Fitting a helical minibinder to an archaeal thymidylate kinase

A binder for this site has to cover a partly oily surface that also carries charges of both signs. The target is a probable thymidylate kinase from a Candidatus Bathyarchaeota archaeon, and its helices and loops set leucines, valines and aromatic rings beside glutamates and arginines. Burying the nonpolar groups is generally favorable, while taking water away from a charge is costly unless a partner replaces it.

Target sequence: MTLKVGVFIVIEGIDGAGKTLHSKNLCLQLHRRGYLARYTAEPSGNVIGRLLRREFLNRRKAPPEVETLLFAADRLQHLRDEVVPTLRRGGIVVSDRYLYASIAYQGAQKVDIEWIRYVNRFAPKPDLAIYLDVPAEVAMSRIRRGRSLMERLEFEKKVRAIYLKLVKDGELTYIDGDRPVEDVDKDILNLTMEAITKKHRVGAR

Starting minibinder, 76 residues: MSIKEAMRQILDELEELIRASGAENSNLARAIRYLRRRVDDSDDDDDDDDDDDLLIAILYIANFIRAIIAWYRRRR

Here is the predicted structure of the unmutated complex.
């Protein structure tokens, strides 16, 4: 079943918060309800997205301003090649990260947040943008073994603080991600169904 | 024209476009300065993978900045 108007949903969180699991679970539940639902992620599968996944910039100690530009370029290509076409077909896109990840991660690296917003101002606003909140200690316990945990932990705390500010400012919708998977999935689905209903009610009048 | 010269020319044209359009920004200047330094410091060794990745990064950043400037002009 396709909708008359596509619905764009974003799920954000720090590394280890469960974004991929919950994004894929949401897509599965939407599919079971008869929707055309598409999981996608940033960095994308495009050339720049693959460079970013290979940590090309980290290996070369690139300043975060270069990282910001490459993420923004990948985002634009991803929107044009995958997200917008799916929305035009009346599909639901569930994006595992979006421009909010640039604000949180490059902002934590001290890039001016207003500049990050400026270079990303062409990116459409999603219909729903969820922040999955998990304490940095819990998230790191899920993904790291025997590394410089303290440096990574302190960085992820800064990232989390910026995400929480986006929640406070009304840009992200908060969900406590430190709960059983089924409870988190239920809350995500409920918010998603509300967003679908809201978007189609506005177009009726 | 060598790959190094091509990358330098792309960066020169990008700086000129930014300046001419009034889109100058300290973050863009810092990013371009880093890329130029990497081009200048790149070895002439047989390792083409690093030069290829650097060229790809420069091309995509240039295309993206051109797109930003085009969007800026359309809002006038």
């Amino acid at each position: 079943m396709t909708l008359k108007v596509g619905v764009f949903i974003v799920i954000e969180g720090i590394d280890g918060a469960g974004k991929t699991l919950h994004s894929k679970n949401l897509c599965l539940q939407l599919h079971r309800r008869g929707y055309l639902a598409r999981y996608t992620a940033e960095p994308s599968g495009n050339v720049i997205g693959r460079l970013l996944r290979r940590e090309f910039l980290n290996r070369r100690k690139a300043p975060p301003e270069v990282e910001t530009l490459l993420f923004a370029a990948d985002r634009l290509q991803h929107l044009r090649d995958e997200v917008v076409p799916t929305l035009r077909r009346g599909g639901i896109v569930v994006s595992d990260r979006y421009l909010y990840a640039s604000i949180a991660y490059q902002g934590a690296q001290k890039v001016d947040i207003e500049w990050i917003r400026y270079v990303n101002r062409f990116a459409p606003k999603p219909d729903l943008a969820i922040y999955l909140d998990v304490p940095a200690e819990v998230a790191m316990s899920r993904i790291r073994r025997g590394r410089s945990l303290m440096e990574r932990l302190e960085f992820e705390k800064k990232v989390r603080a910026i995400y929480l500010k986006l929640v406070k400012d009304g840009e992200l919708t908060y969900i406590d991600g430190d709960r059983p998977v089924e409870d988190v999935d239920k809350d995500i689905l409920n918010l998603t169904m509300e967003a679908i209903t809201k978007k189609h009610r506005v177009g009726a009048r | 024209m060598s790959i190094k010269e091509a990358m330098r020319q792309i960066l020169d044209e990008l700086e000129e476009l930014i300046r001419a359009s009034g889109a100058e920004n300290s973050n863009l200047a810092r990013a371009i300065r880093y890329l130029r330094r990497r081009v200048d410091d790149s070895d002439d060794d047989d390792d083409d993978d690093d030069d290829d990745d650097l060229l790809i990064a420069i091309l995509y950043i240039a295309n993206f900045i051109r797109a930003i400037i085009a969007w800026y002009r359309r809002r006038r």

All structures here, and the effects of all substitutions, are computed predictions and not measurements. The starting design meets the target with its second and third helices. It is the first running best, and each mutant is made from the running best and compared with it.

The L54A, A57L mutant is predicted to bind the target far less avidly than the running best. Both positions are on the binder's third helix, where L54 only grazes target F56 and A57 rests against target L70. The mutant has no reliable placement on the target, so there are no new contacts to read. A leucine may be too large for the space at position 57, but this pair cannot assign the loss to either substitution. Neither is kept.

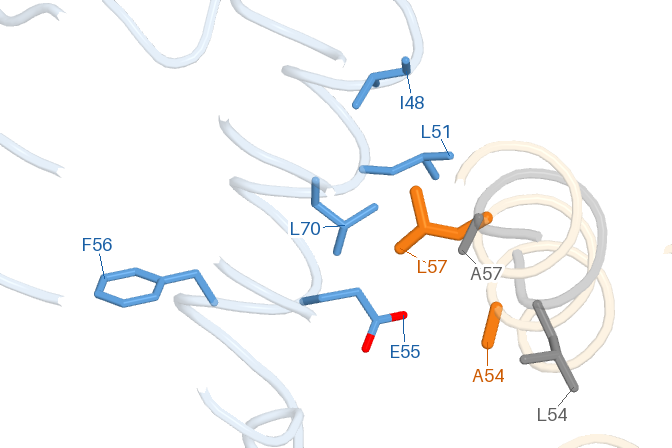
Binder substitutions L54A and A57L near target I48, L51, E55, F56 and L70, with old side chains in gray, new ones in orange and target residues in blue. These views use one predicted model apiece and draw its polar contacts as dashes; only those that persist from model to model count as bonds in the text.

My guess from the prediction is that L54T alone greatly weakens binding. Again no dependable complex emerges, and the slight contact between binder L54 and target F56 does not explain so large a loss. The leucine may support the binder's own fold in a way that the smaller alanine and threonine cannot. L54 stays.

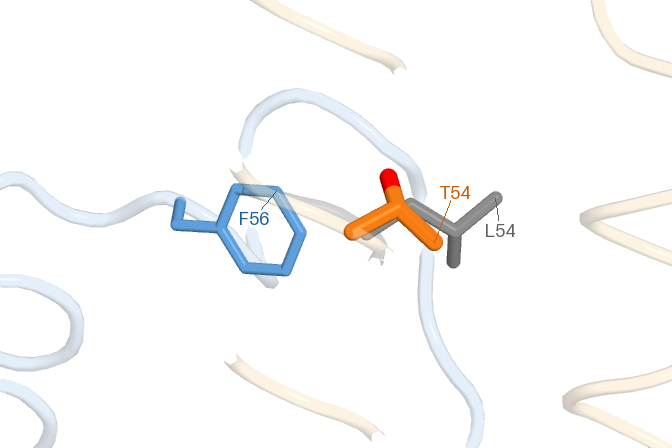
Binder L54T laid onto the earlier design's pose, beside target F56.

For A57S, the predicted consequence for complex formation is a large loss. The binder's alanine lies against target L70, and the serine mutant finds no convincing pose. Serine adds little bulk, but it brings a hydroxyl into nonpolar surroundings and is a poorer helix former. I infer that this position suits a side chain that is both small and nonpolar, which also fits the mutant carrying leucine here. A57 stays.

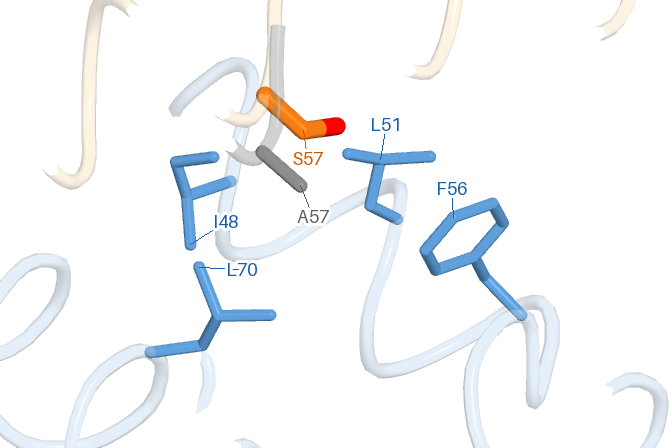
Binder A57S laid onto the earlier design's pose, among target I48, L51, F56 and L70.

With I56A and R75M together, predicted binding suffers badly. On the binder's third helix, I56 leans on target V47, while R75 sits close to the like charge of target R121. Methionine should remove that repulsion, whereas alanine gives up most of a hydrophobic side chain. Lost packing at position 56 is the more plausible cause, but the substitutions are not separated and the mutant's placement is too uncertain to inspect. Both are dropped.

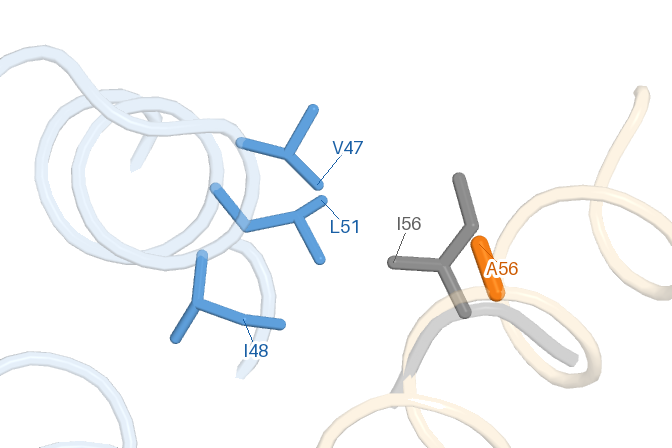
Binder I56A laid onto the earlier design's pose, near target V47, I48 and L51.

Assessed Y60M. Predicted verdict: a large loss. Binder Y60, midway along the third helix, lays its ring against target V47 and I48, and with methionine there is no trustworthy complex. A flexible sulfur-containing chain is still hydrophobic, but it lacks both the flat ring and the hydroxyl, and either could matter. The starting design remains the running best.

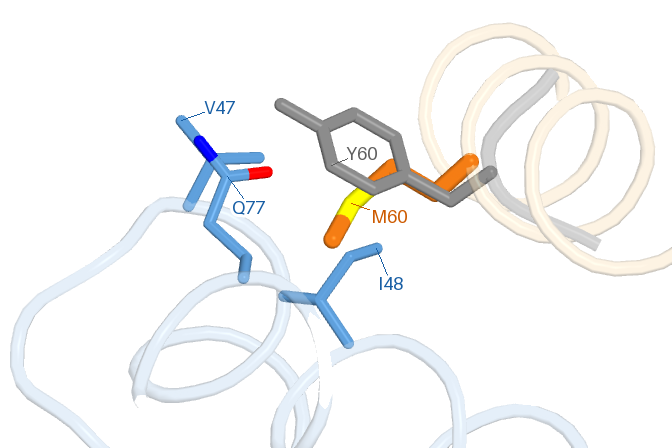
Binder Y60M laid onto the earlier design's pose, with target V47, I48 and Q77.

The N27K, A31V mutant is predicted to bind the target far more avidly than the running best. Both positions lie on the binder's second helix. N27 touches target E65 and W115, and the lysine retains the E65 contact, placing a positive charge near that acid. A31 touches target E65 and V66, and the valine keeps both and reaches L69 as well. Better charge pairing and fuller hydrophobic packing are both reasonable explanations, and neither substitution can take the credit alone.

The whole binder also shifts. Binder Y34 gains a hydrogen bond and binder R38 a salt bridge, both with target E55. Binder L28 draws back from target L69 and W115, and binder D50 loses its salt bridge to target R60. On the third helix, binder Y60 now lies against target A73, L76 and Q77. This mutant becomes the running best, and both substitutions carry forward.

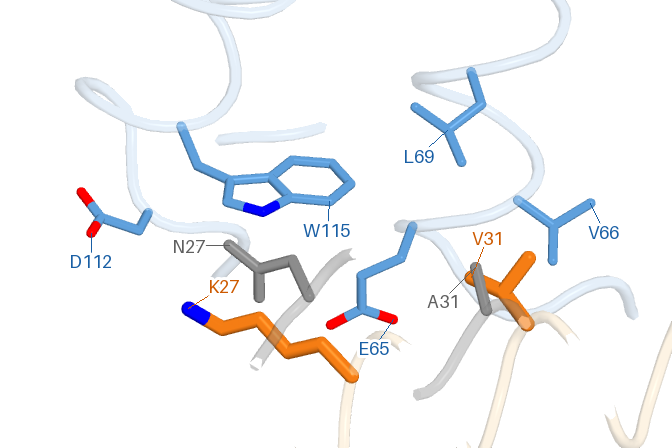
Binder N27K and A31V with target E65, V66, L69, D112 and W115.

My expectation is that Y60F with I61K sharply weakens binding. Binder Y60 covers target A73, L76 and Q77, and its neighbor I61 sits on target L69 and L70. The mutant cannot be placed with any certainty. Phenylalanine removes only a hydroxyl, whereas lysine brings a charge to a pair of leucines, so I suspect I61K, though the pair does not clear Y60F. Neither is kept.

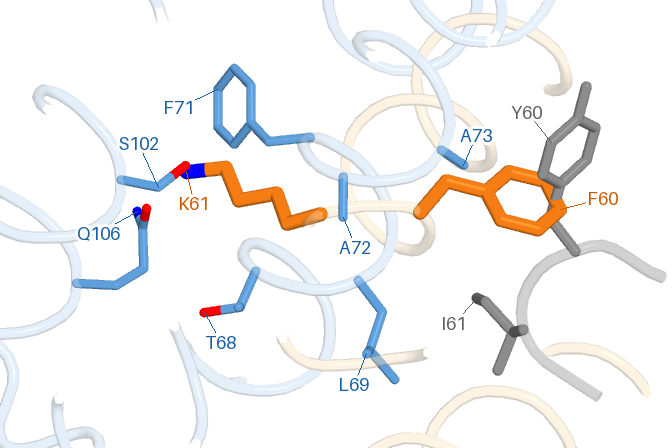
Binder Y60F and I61K laid onto the earlier design's pose, with target residues including L69, F71, A72 and A73.

For F64L, the computed effect on complex formation is a large loss. Binder F64 projects from the third helix onto target L69, A72, A73, L76 and V119, bridging separate helical stretches. Leucine reaches only the alanines. Binder I61 also loses target L69, and binder Y72 loses a hydrogen bond to target W115, while a new salt bridge from binder D53 to target R50 evidently does not compensate. The patch seems to need the breadth of the ring as well as its hydrophobicity. F64 stays.

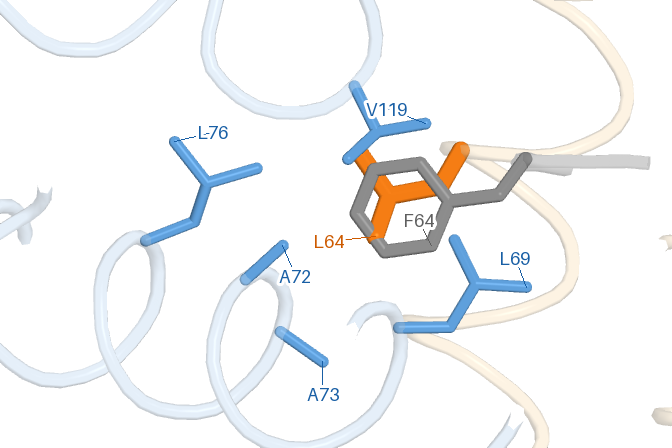
Binder F64L with target L69, A72, A73, L76 and V119.

As for Y60K with W71Y, modelled binding suffers greatly. At binder position 60, lysine gives up target A73 and L76, keeps Q77 and touches V47. Farther along the third helix, binder W71 lies against target E114, W115 and Y118, whereas the tyrosine meets Y118, R121 and F122. Other contacts rearrange too, with binder A57 and I61 reaching target V47 and I48, respectively. Removing one ring and shrinking another may seat the helix less well, but their shares of the loss are unknown. Both substitutions are dropped.

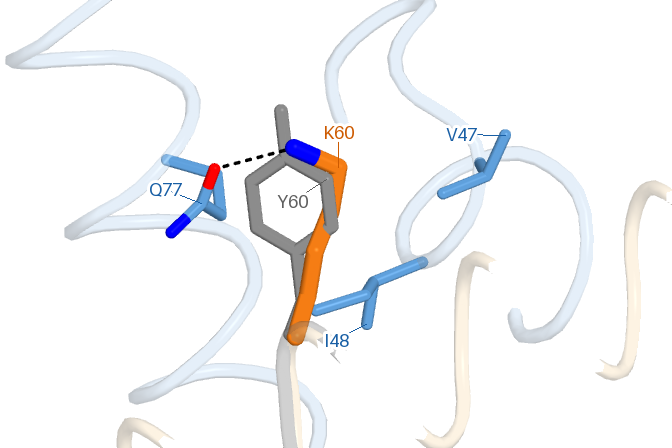
Binder Y60K with target V47, I48 and Q77, the old binder laid onto the new pose.

Assessed L28E. Predicted verdict: a gain. In the running best, L28 on the binder's second helix only brushes target W115, while the glutamate forms a hydrogen bond with it. Tryptophan has a ring NH that can donate to a carboxylate, so a specific polar contact plausibly replaces an underused hydrophobic one. Elsewhere, binder Y60 gains a hydrogen bond to target R80 and binder I68 meets target Y118, though the hydrogen bonds from binder Y34 to target E55 and from binder Y72 to target W115 disappear. L28E joins N27K and A31V in the running best.

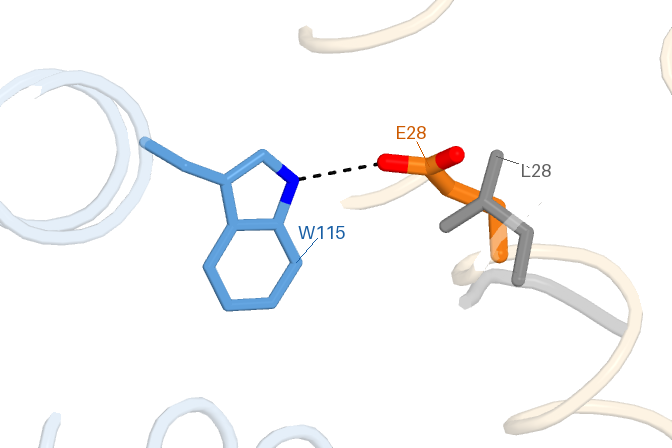
Binder L28E beside target W115.

The I61H mutant is expected to bind far less avidly than the running best. Binder I61 nestles against target L69 and L70, and the histidine mutant has no well-defined pose. Histidine is flat and polar, and leucine side chains offer its nitrogens no hydrogen bond partner. Together with the earlier mutant carrying lysine here, this suggests that position 61 needs to be nonpolar. I61 stays.

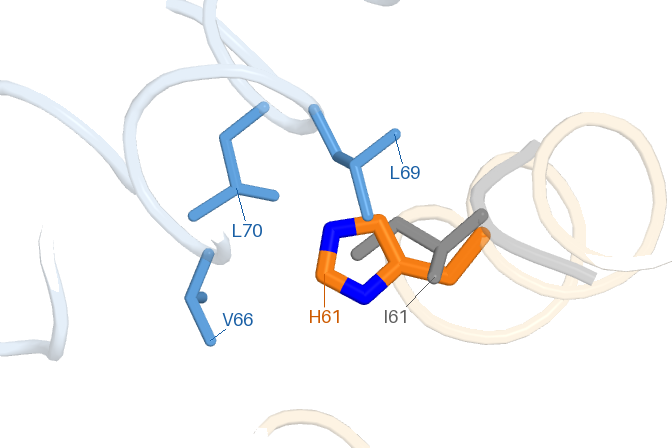
Binder I61H with target V66, L69 and L70.

My reading of the prediction is that K27E greatly weakens binding. The glutamate touches target E65 and W115 just as the lysine does, but it now puts a negative charge against E65 and close to target D112. The salt bridges from binder R38 to target E55 and from binder D50 to target R54 are also lost. Because the local partners stay the same while the charge reverses, repulsion is the likely cause. K27 stays, although this does not show how much lysine gains over the original asparagine.

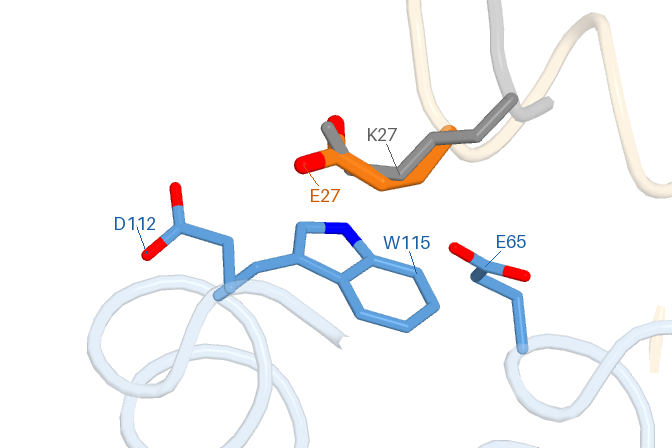
Binder K27E with target E65, D112 and W115.

For Y34P, the predicted consequence for the complex is a large loss. Binder Y34 extends from the second helix across target F56 and V66 and the loop residues A62 and P63. The proline mutant yields no credible arrangement of the two proteins. Proline removes the ring and also lacks the backbone NH needed within a helix, so it may damage both the contact and the helix that presents it. Y34 stays.

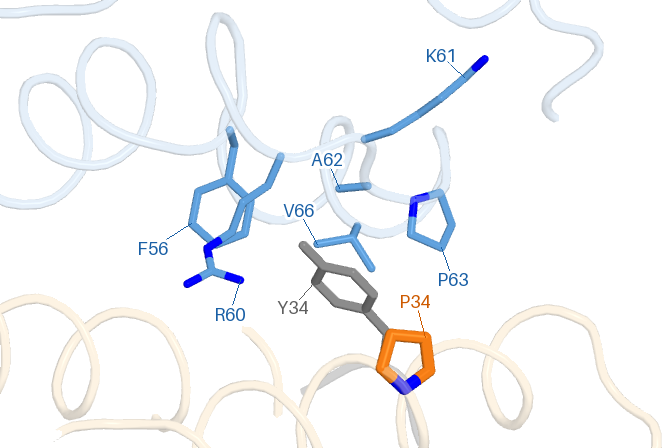
Binder Y34P laid onto the earlier design's pose, with target F56, R60, K61, A62, P63 and V66.

With I68V, predicted binding is essentially unaffected. On the binder's third helix, I68 contacts target W115, Y118 and V119. Valine, one carbon smaller, loses V119 but holds both aromatic residues, which suggests that the extra reach contributes little. With no clear gain, the running best keeps I68.

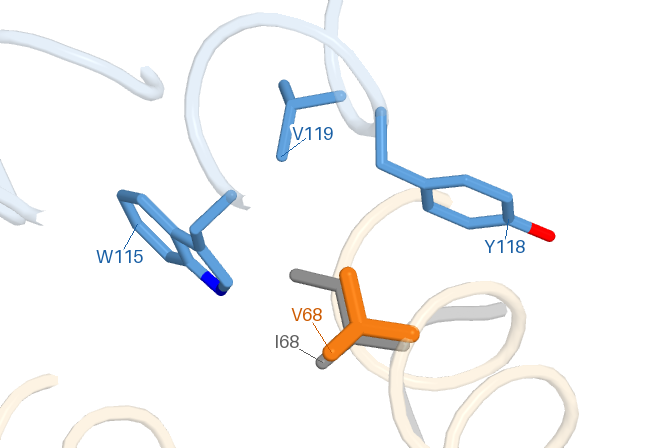
Binder I68V with target W115, Y118 and V119.

Assessed E28R. Predicted verdict: a large loss. Binder E28 hydrogen bonds to target W115, and the arginine mutant has no reliable pose. An arginine side chain cannot accept that bond, and it adds a long, positive group beside binder K27. Leucine cannot accept the bond either and is tolerated, so the charge or size of arginine probably does further harm. E28 stays.

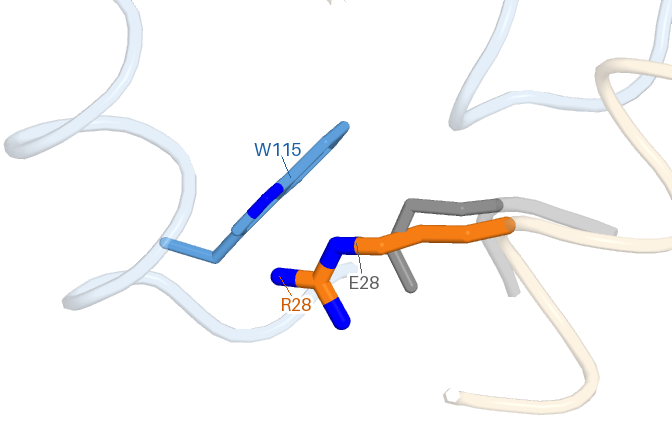
Binder E28R beside target W115.

The R75K mutant is predicted to bind about as well as the running best. In the current pose, R75 near the end of the binder's third helix forms a salt bridge with target E114, and lysine forms the same bridge. Either positive side chain appears to serve, although this swap does not test how much the bridge itself is worth. R75 is retained.

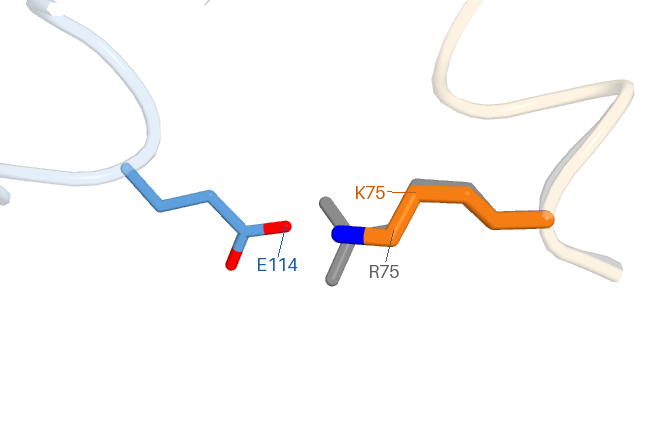
Binder R75K beside target E114.

My expectation is that Y34E greatly weakens binding. The glutamate still touches target P63 and V66, but it loses the tyrosine's contacts with F56 and A62. Nearby, binder R38 trades its salt bridge with target E55 for hydrogen bonds to the target backbone at E55 and R60. Glutamate is comfortable in a helix, so the loss it shares with proline points to the missing ring, perhaps made worse here by a charge on a nonpolar surface. Y34 stays.

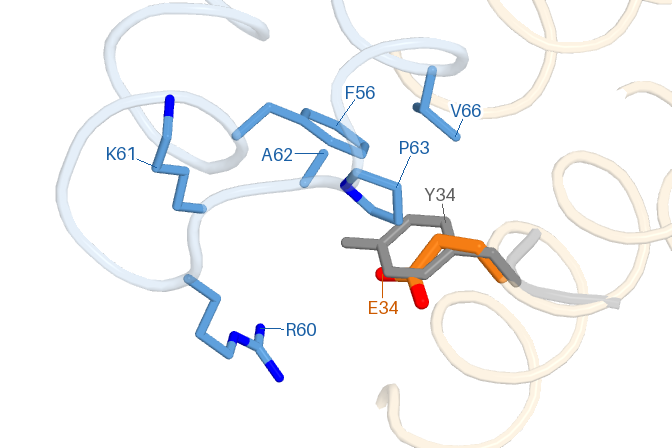
Binder Y34E with target F56, R60, K61, A62, P63 and V66.

The best design overall carries N27K, L28E and A31V, all on the second helix, and is predicted to bind far better than the starting design.

Final sequence: MSIKEAMRQILDELEELIRASGAENSKEARVIRYLRRRVDDSDDDDDDDDDDDLLIAILYIANFIRAIIAWYRRRR

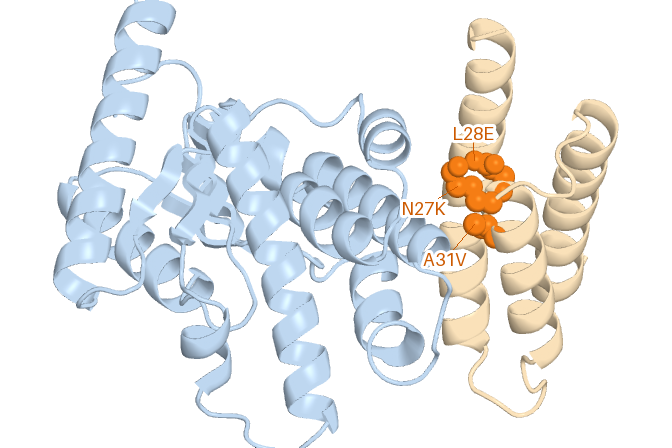
The whole final complex, with the target in pale blue, the binder in pale orange and the side chains changed by N27K, L28E and A31V as orange spheres.

The predictions favor a binder that covers the target's nonpolar center with rings and branched hydrophobic side chains. Binder F64 spans the patch from target L69 to V119, binder I61 sits on target L69 and L70, and binder Y34 covers target F56 and the nearby loop. Binder Y60 lies over target I48, A73, L76 and Q77 and hydrogen bonds to R80. Valine at binder position 31 extends this packing, though its benefit is seen only together with N27K. At the edge of the site, the predictions favor a positive side chain at binder position 27, near target E65 and D112, and a hydrogen bond acceptor such as glutamate at position 28, facing target W115. Binder position 68 accepts isoleucine or valine, and position 75 accepts arginine or lysine.

The predictions disfavor replacing the rings at binder positions 34, 60 and 64 with nonaromatic side chains, putting polar groups at 57 or 61, and reversing the charges at 27 or 28. They also favor keeping binder L54, despite its scant contact with the target in the starting pose, and, less certainly, I56.